The target is Immunity protein 22 from Streptomyces.

Target sequence: MGYWGYYVVGRADRPLAELAALSGAPGMTLRQETPGGWQIWEYPGGEGDVGNMLELAHQTGEPALFGYVMDSECAVIEAAGPESGAWAACIGREAMARRLGAGEDVSLDDYFLQPRDAAERAVAWAAEAGHTVTAEALLGVFDTDPDSLAENHFFQLLDGLGVVPL

Starting minibinder sequence: SLSAEEKFEKEVEEKTKRFTKLVRKYVKENPESGISEEDVQENLEFIKSHLEDSGSPNYIVSFLKFMRKFD

Co-folded model of the target and the binder:
């Protein structure tokens, strides 16, 4: 049985869990805080609703994102920057397609950016945080299904964004 | 050029349509689930109201959680 839950990522001078944007997810646990002010909060099981990342980004004035990991096989990524706006992508596209029943009548691309487009939006997201990254450094996280755990790919994404070095 | 309010309303309508498509597909493919048309309409109205009240949450996570309730 794999991991199910949210990772919520943002940069603020106070705990993210105290912000109104995250009031739908009481009881999150702070997993990590960086010298640069990044916070990674964990919400296992994920029965609450962490809300939308554009609201979080507006309340903090900084880029924000979450990953919702499902059975360690795939994840939904929702991200937003105050200026670059909101976008959605996934980790584990084959596994996600199976969960959605994607085929001729439902396409994964109707719900998530294609890997190159997601990588390009992630570059803009990182730039709003003052991080210079490349789409090439990020592309593999979006276009390659995890060999092991989707949450490992999620933390590879955070490393590529300059949020949390591996 | 659309106003901010018009863009939001269009976005809610589009997300509701995409959510409806996923729900209808799930019900069609799982006839033994016991999900009635009334259940579908109540869930769609609830999600649309939530999208209108809370901004623009990720509706795909809401659908994935809806599926888990009926598995």
């Amino acid at each position: 049985m794999g991991y199910w839950g949210y990772y919520v990522v943002g940069r603020a001078d106070r705990p993210l869990a105290e912000l109104a944007a995250l009031s739908g997810a009481p009881g999150m646990t702070l997993r990590q805080e960086t010298p640069g002010g990044w916070q990674i909060w964990e919400y296992p099981g994920g029965e609450g609703d962490v809300g939308n990342m554009l609201e979080l980004a507006h309340q903090t004035g900084e880029p924000a994102l979450f990953g919702y990991v499902m059975d360690s096989e795939c994840a939904v990524i929702e991200a937003a920057g105050p200026e670059s706006g909101a976008w959605a992508a996934c980790i584990g596209r084959e596994a996600m397609a199976r969960r959605l029943g994607a085929g001729e009548d439902v396409s994964l691309d109707d719900y998530f950016l294609q890997p190159r487009d997601a990588a390009e939006r992630a570059v803009a997201w990182a730039a709003e945080a003052g991080h210079t990254v490349t789409a090439e450094a990020l592309l593999g996280v979006f276009d390659t299904d995890p060999d092991s755990l989707a949450e490992n790919h999620f933390f590879q994404l955070l490393d590529g964004l300059g949020v949390v070095p591996l | 050029s659309l106003s901010a309010e018009e863009k939001f309303e269009k976005e809610v309508e589009e997300k509701t349509k995409r959510f409806t498509k996923l729900v209808r597909k799930y019900v069609k493919e799982n006839p033994e689930s016991g999900i009635s048309e009334e259940d579908v309409q109540e869930n769609l109205e609830f999600i649309k109201s939530h999208l209108e009240d809370s901004g623009s949450p990720n509706y795909i996570v809401s659908f994935l959680k809806f599926m888990r309730k009926f598995d």

Every structure and outcome here is a computed prediction, not a measurement.

Trial 1. If we introduce K25E/R68I into the starting binder, should we expect it to improve?

Result: No, expect a decline. In the starting binder, K25 on helix 1 forms a salt bridge with the target's D105 and a hydrogen bond to its G101 backbone, while R68 on helix 3 rests against the target's W4. The variant cannot be placed reliably on the target. Glutamate may repel D105, but the effects of the two swaps cannot be separated. The starting binder remains the working design.

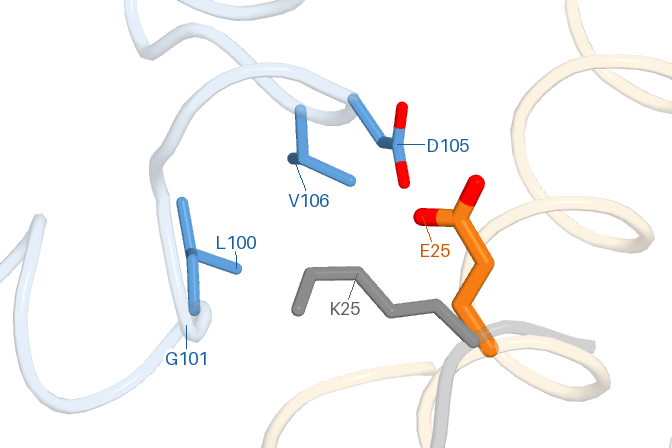
K25E beside target residues L100, G101, D105 and V106, with the old side chain gray, the new one orange and the target's residues blue. These views use one predicted model apiece and draw its polar contacts as dashes; the discussion ignores those that don't recur across predictions.

Trial 2. What is the predicted effect of I60T/K65R on binding?

Result: Strongly negative. The binder's I60 lies against the target's Y111 and F112, and its K65 hydrogen-bonds to the target's Y6 and the backbone of G46 and G48. The variant has no dependable bound model. Threonine may be too small and polar for the aromatic patch, and arginine may fit poorly where lysine sits. Neither swap is kept.

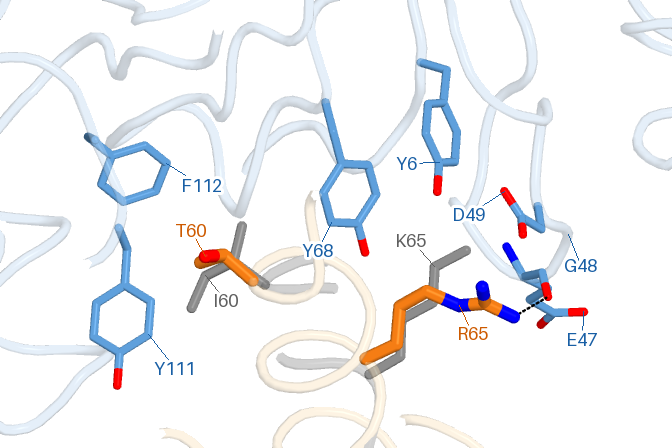
I60T/K65R with target residues Y6, G48, Y68, Y111 and F112.

Trial 3. Does P57A/V61I make this binder stickier to the target?

Result: No, it is predicted to be about equally sticky. The binder's I61 meets the same target residues as valine: F66, Y68 and V76. Where proline only grazes the target's E78, A57 rests against it and bonds to it through its own backbone. Elsewhere, new packing comes with losses, including the binder's R18 hydrogen bonds to the target's D110 and Y111. These may cancel out, and the working design stays.

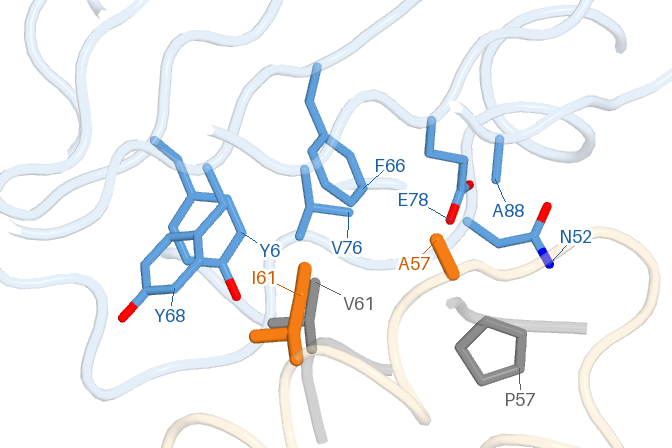
P57A/V61I with target residues F66, Y68, V76, E78 and A88.

Trial 4. How would binding shift if the binder took on S56A?

Result: It would probably not shift. The binder's loop residue S56 only brushes the target's N52 and E78, and alanine brushes N52 alone, so the hydroxyl seems to contribute little here. The binder's Y59 also loses contact with the target's Y111. The swap is not kept.

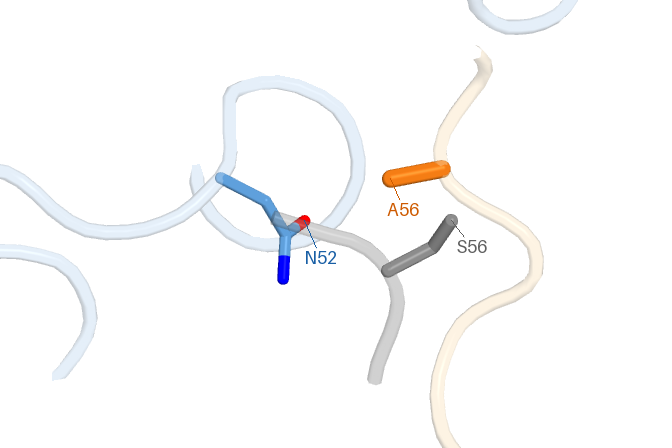
S56A near the target's N52.

Trial 5. Does L64P give better affinity than the working design has?

Result: No, predicted affinity is poorer. The binder's L64 sits against the target's hydrophobic M70 and L100, and the variant has no trustworthy placement. Proline lacks both leucine's reach and a backbone NH, so it probably gives up packing and disturbs helix 3. Leucine stays.

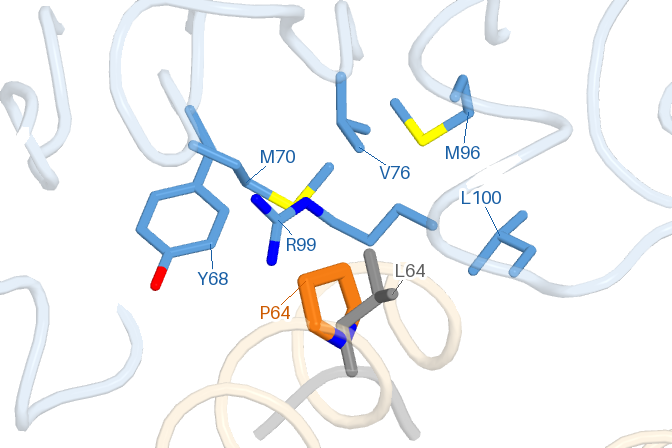
L64P among target residues Y68, M70, V76, M96, R99 and L100.

Trial 6. If we introduce N58V, should we expect the binder to improve?

Result: No, expect no meaningful change. The binder's N58, early in helix 3, touches the target's F66 and E78, and its backbone bonds to E78. Valine trades these contacts for one with the target's A88, and the binder's Y59 leaves the target's Y111. The new nonpolar contact may offset the losses. The working design is unchanged.

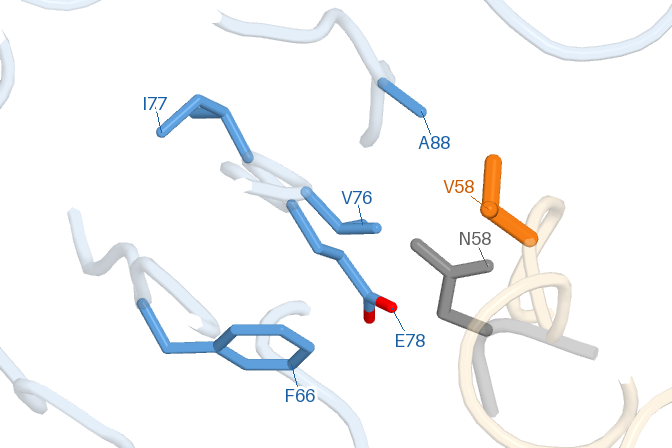
N58V with target residues F66, V76, I77, E78 and A88.

Trial 7. What is the predicted effect of L22I/I60L on binding?

Result: Negative. The binder's L22 touches the target's V106 and Y111, and its I60 touches the target's Y111 and F112. The variant's contacts are too uncertain to describe. Both swaps preserve size and hydrophobicity but move a branch point, which suggests that shape matters in at least one of these positions. Both are dropped.

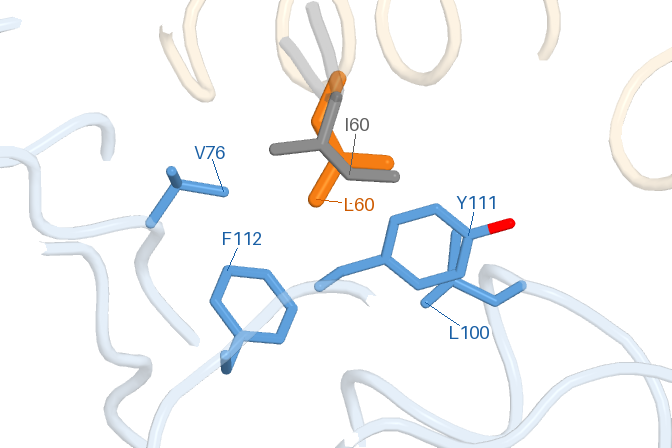
I60L with target residues V76, L100, Y111 and F112.

Trial 8. Does N58E make this binder stickier to the target?

Result: No, it is predicted to be less sticky. The swap puts a negative charge where the binder's asparagine meets the target's F66 and E78. Repulsion from E78 would explain why uncharged valine is tolerated and glutamate is not, although there is no reliable complex to check this against. Asparagine stays.

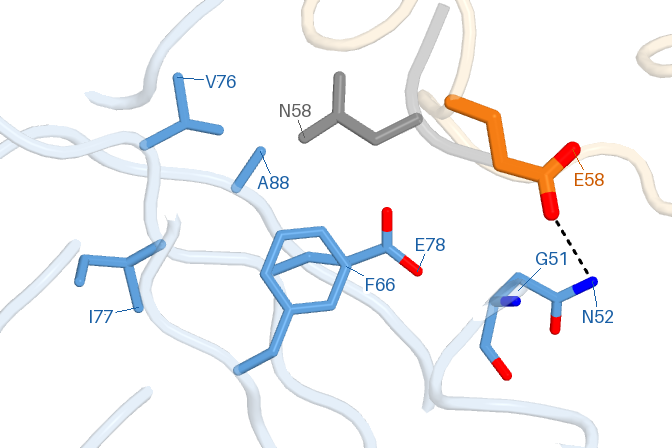
N58E with target residues G51, N52, F66, E78 and A88.

Trial 9. How would binding shift if the binder took on P57A/L64F?

Result: It would probably strengthen greatly. The binder's F64 keeps leucine's contacts with the target's M70 and L100 and also reaches V76, M96 and R99, apparently filling a largely hydrophobic pocket more fully. In the loop, A57 replaces a scarcely engaged proline, settles against the target's E78 and A88, and makes a backbone hydrogen bond to E78. The binder's N58 stops packing against that glutamate.

P57A brings no gain alongside V61I in trial 3, which hints that F64 matters, but neither swap is tested alone. Both enter the working design.

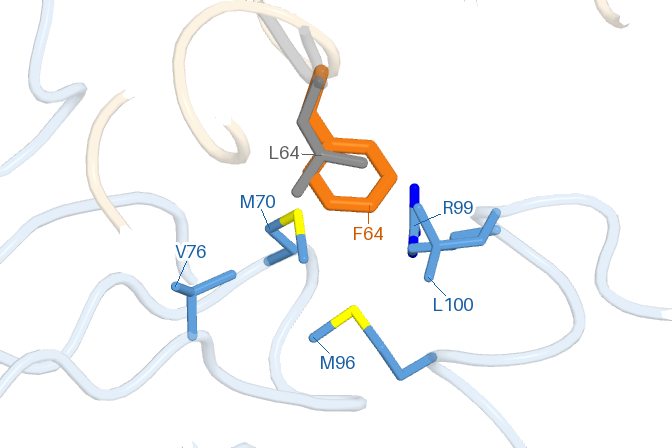
L64F among target residues M70, V76, M96, R99 and L100.

Trial 10. Does S56A give better affinity than the working design now has?

Result: Yes, predicted affinity is better. In this background the binder's S56 bonds through its backbone to the target's E78 and through its hydroxyl to the target's W87 backbone. Alanine keeps the first bond and nestles against the target's A86 and W87, while the binder's D53 gains a backbone bond to the target's N52.

The same swap is neutral in trial 4. The likely difference is that the loop now lies against the target's strands, giving a methyl group a surface to meet. S56A is carried forward.

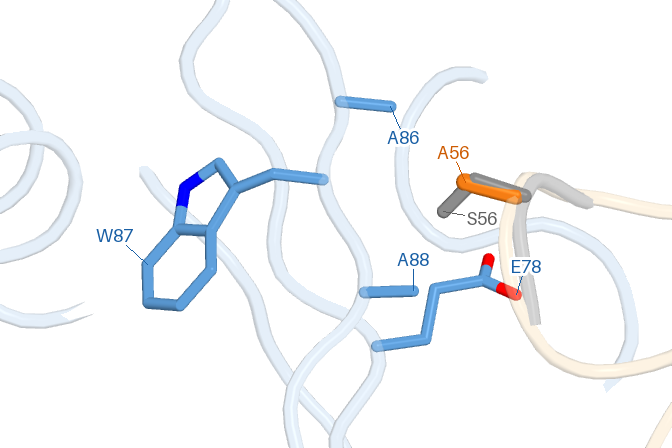
S56A with target residues E78, A86, W87 and A88.

Trial 11. If we introduce F19M, should we expect the binder to improve?

Result: Yes, improvement is expected. The binder's F19 on helix 1 makes no consistent target contact, whereas methionine reaches the target's Y111, perhaps because it can bend where a ring cannot. The binder's R18, H50 and A56 gain contacts with the target's D110, D49 and E78, respectively. Its R18 loses a backbone bond to Y111, and its K21 and K25 lose contacts too, so the benefit may reflect a broader adjustment. F19M joins the working design.

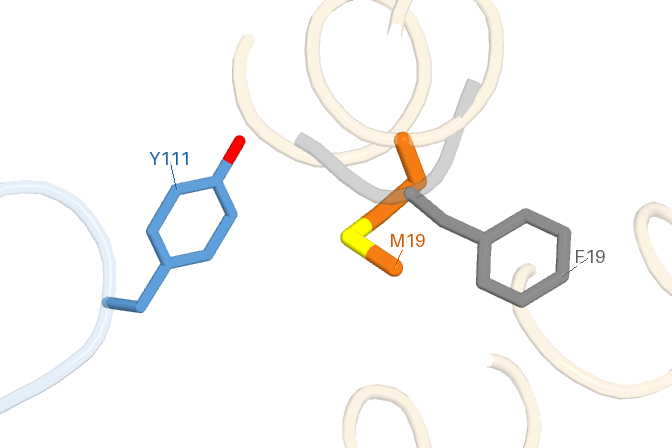
F19M beside the target's Y111.

Trial 12. What is the predicted effect of A57K on binding?

Result: Strongly negative. The binder's A57 fits against the target's E78 and A88, but lysine touches only A86. Binder positions 56 and 57 both lose their backbone bonds to E78, and D53 loses its bond to the target's N52. The long side chain probably pushes the loop out of place, a cost that the contacts regained on helix 1 do not cover. Alanine stays.

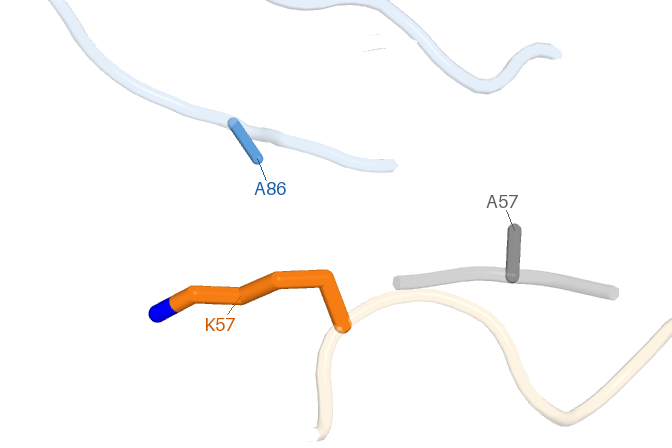
A57K near the target's A86, with the old binder laid onto the new pose.

Trial 13. Does R18M/D53N make this binder stickier to the target?

Result: No, it is predicted to be far less sticky. The binder's M18 still lies against the target's D110 and Y111 and gains a backbone bond to Y111, but arginine's bond to the D110 backbone is gone. On helix 2, N53 keeps aspartate's backbone bond to the target's N52. Losing a positive charge near D110 may hurt, yet these modest contact changes do not explain so large a drop or show which swap causes it. Neither is kept.

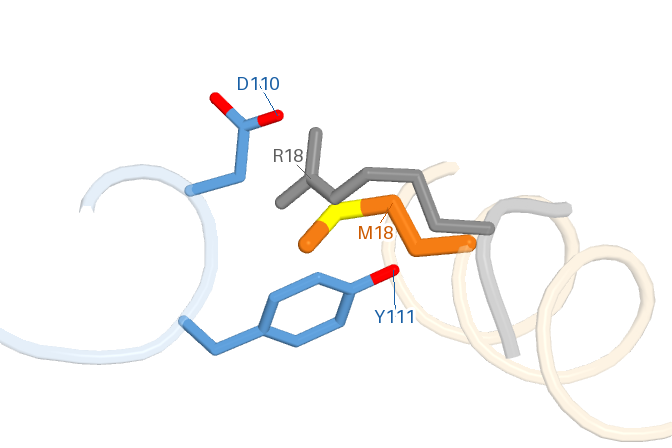
R18M beside target residues D110 and Y111.

Trial 14. How would binding shift if the binder took on N58H?

Result: It would likely weaken sharply. In the working design, N58 hydrogen-bonds to the target's G51 backbone and touches its F66. Histidine keeps the backbone bond to the target's E78 but leaves G51 and F66 for D49. The binder's M19 also loses the target's Y111, although other helix 1 contacts return. Given the earlier tolerance of valine, the ring may simply be too bulky. The swap is dropped.

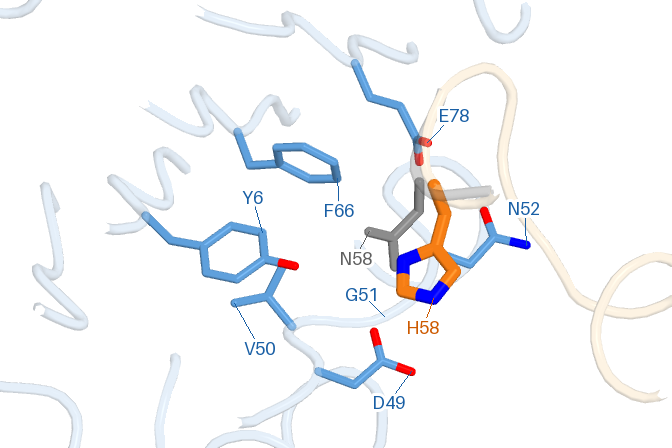
N58H with target residues D49, G51, N52, F66 and E78.

Trial 15. Does L22F give better affinity than the working design has?

Result: No, predicted affinity is much poorer. The binder's L22 rests on the target's V106 and Y111. Phenylalanine keeps V106 but exchanges Y111 for the target's L100. Leucine's shape may be what lets this position meet Y111, an inference also consistent with trial 7. Leucine stays.

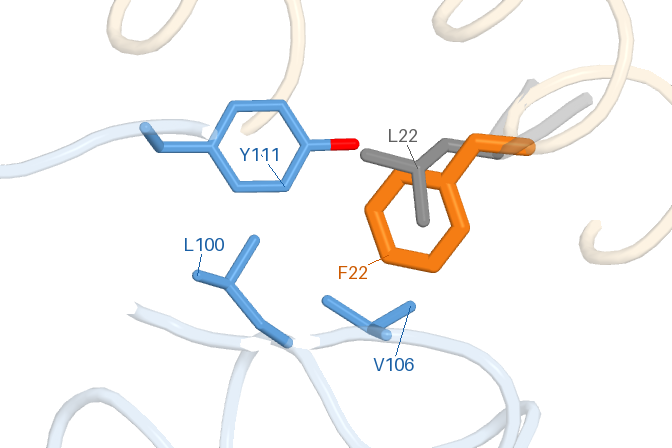
L22F with target residues L100, V106 and Y111.

Trial 16. If we introduce S54I, should we expect the binder to improve?

Result: No, expect a large decline. The binder's loop residue S54 only skims the target's N52 and L54, and isoleucine skims N52, so direct contacts explain little. Elsewhere, the binder's R18, M19 and H50 lose contacts with the target's D110, Y111 and D49, respectively, while R18 and K21 gain others. A bulky, branched residue may reshape the loop and shift the binder. The swap is not kept.

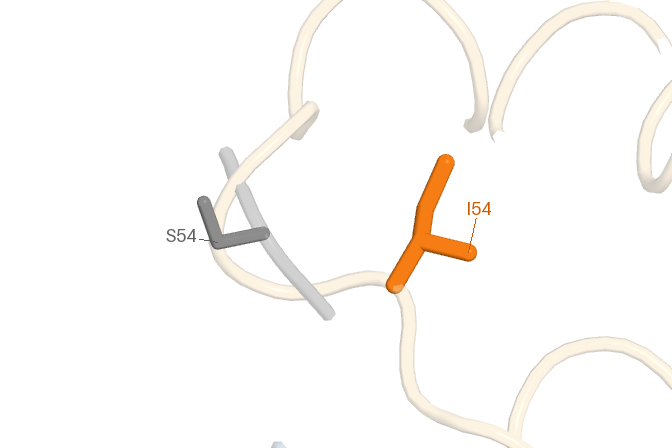
S54I with the old binder laid onto the new pose and no target residue close enough to be drawn.

The best design overall is the one from trial 11. It carries F19M/S56A/P57A/L64F, has a confidently modelled interface, and is predicted to bind far better than the start.

Final sequence: SLSAEEKFEKEVEEKTKRMTKLVRKYVKENPESGISEEDVQENLEFIKSHLEDSGAANYIVSFFKFMRKFD

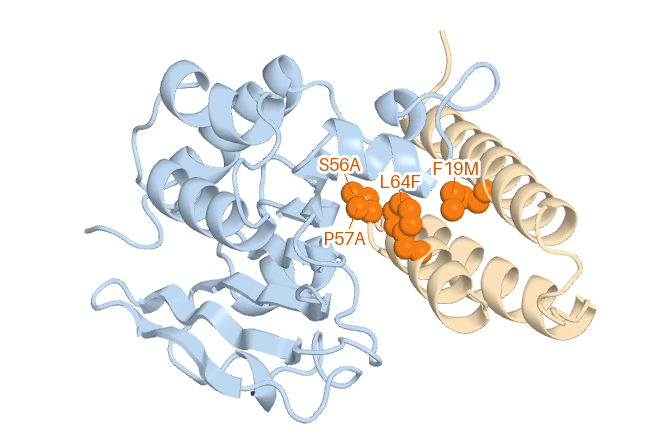
The whole final complex, with the target pale blue, the binder pale orange and the side chains of F19M/S56A/P57A/L64F as orange spheres.

The predictions favor a binder whose helix 3 presents a closely fitted hydrophobic face. That means phenylalanine at 64 for the target's M70, V76, M96, R99 and L100, isoleucine at 60 for its Y111 and F112, and a branched aliphatic residue at 61 for its F66, Y68 and V76. Alongside these, the binder's F63 meets the target's L100, K65 bonds to the target's Y6 and glycine-rich loop, and R68 lies against the target's W4.

In the binder's preceding loop, the predictions favor small side chains: serine at 54, and alanines at 56 and 57, whose backbones bond to the target's E78. Position 58 appears to suit a compact, uncharged residue such as asparagine. On helix 1, R18, M19 and L22 gather around the target's Y111, while H50 and D53 on helix 2 add hydrogen bonds to the target's D49 and N52.

The predictions argue against proline at binder position 64, isoleucine at 54, lysine at 57, glutamate or histidine at 58, and phenylalanine at 22. They also disfavor K25E/R68I, I60T/K65R, L22I/I60L and R18M/D53N, though these are judged only as pairs.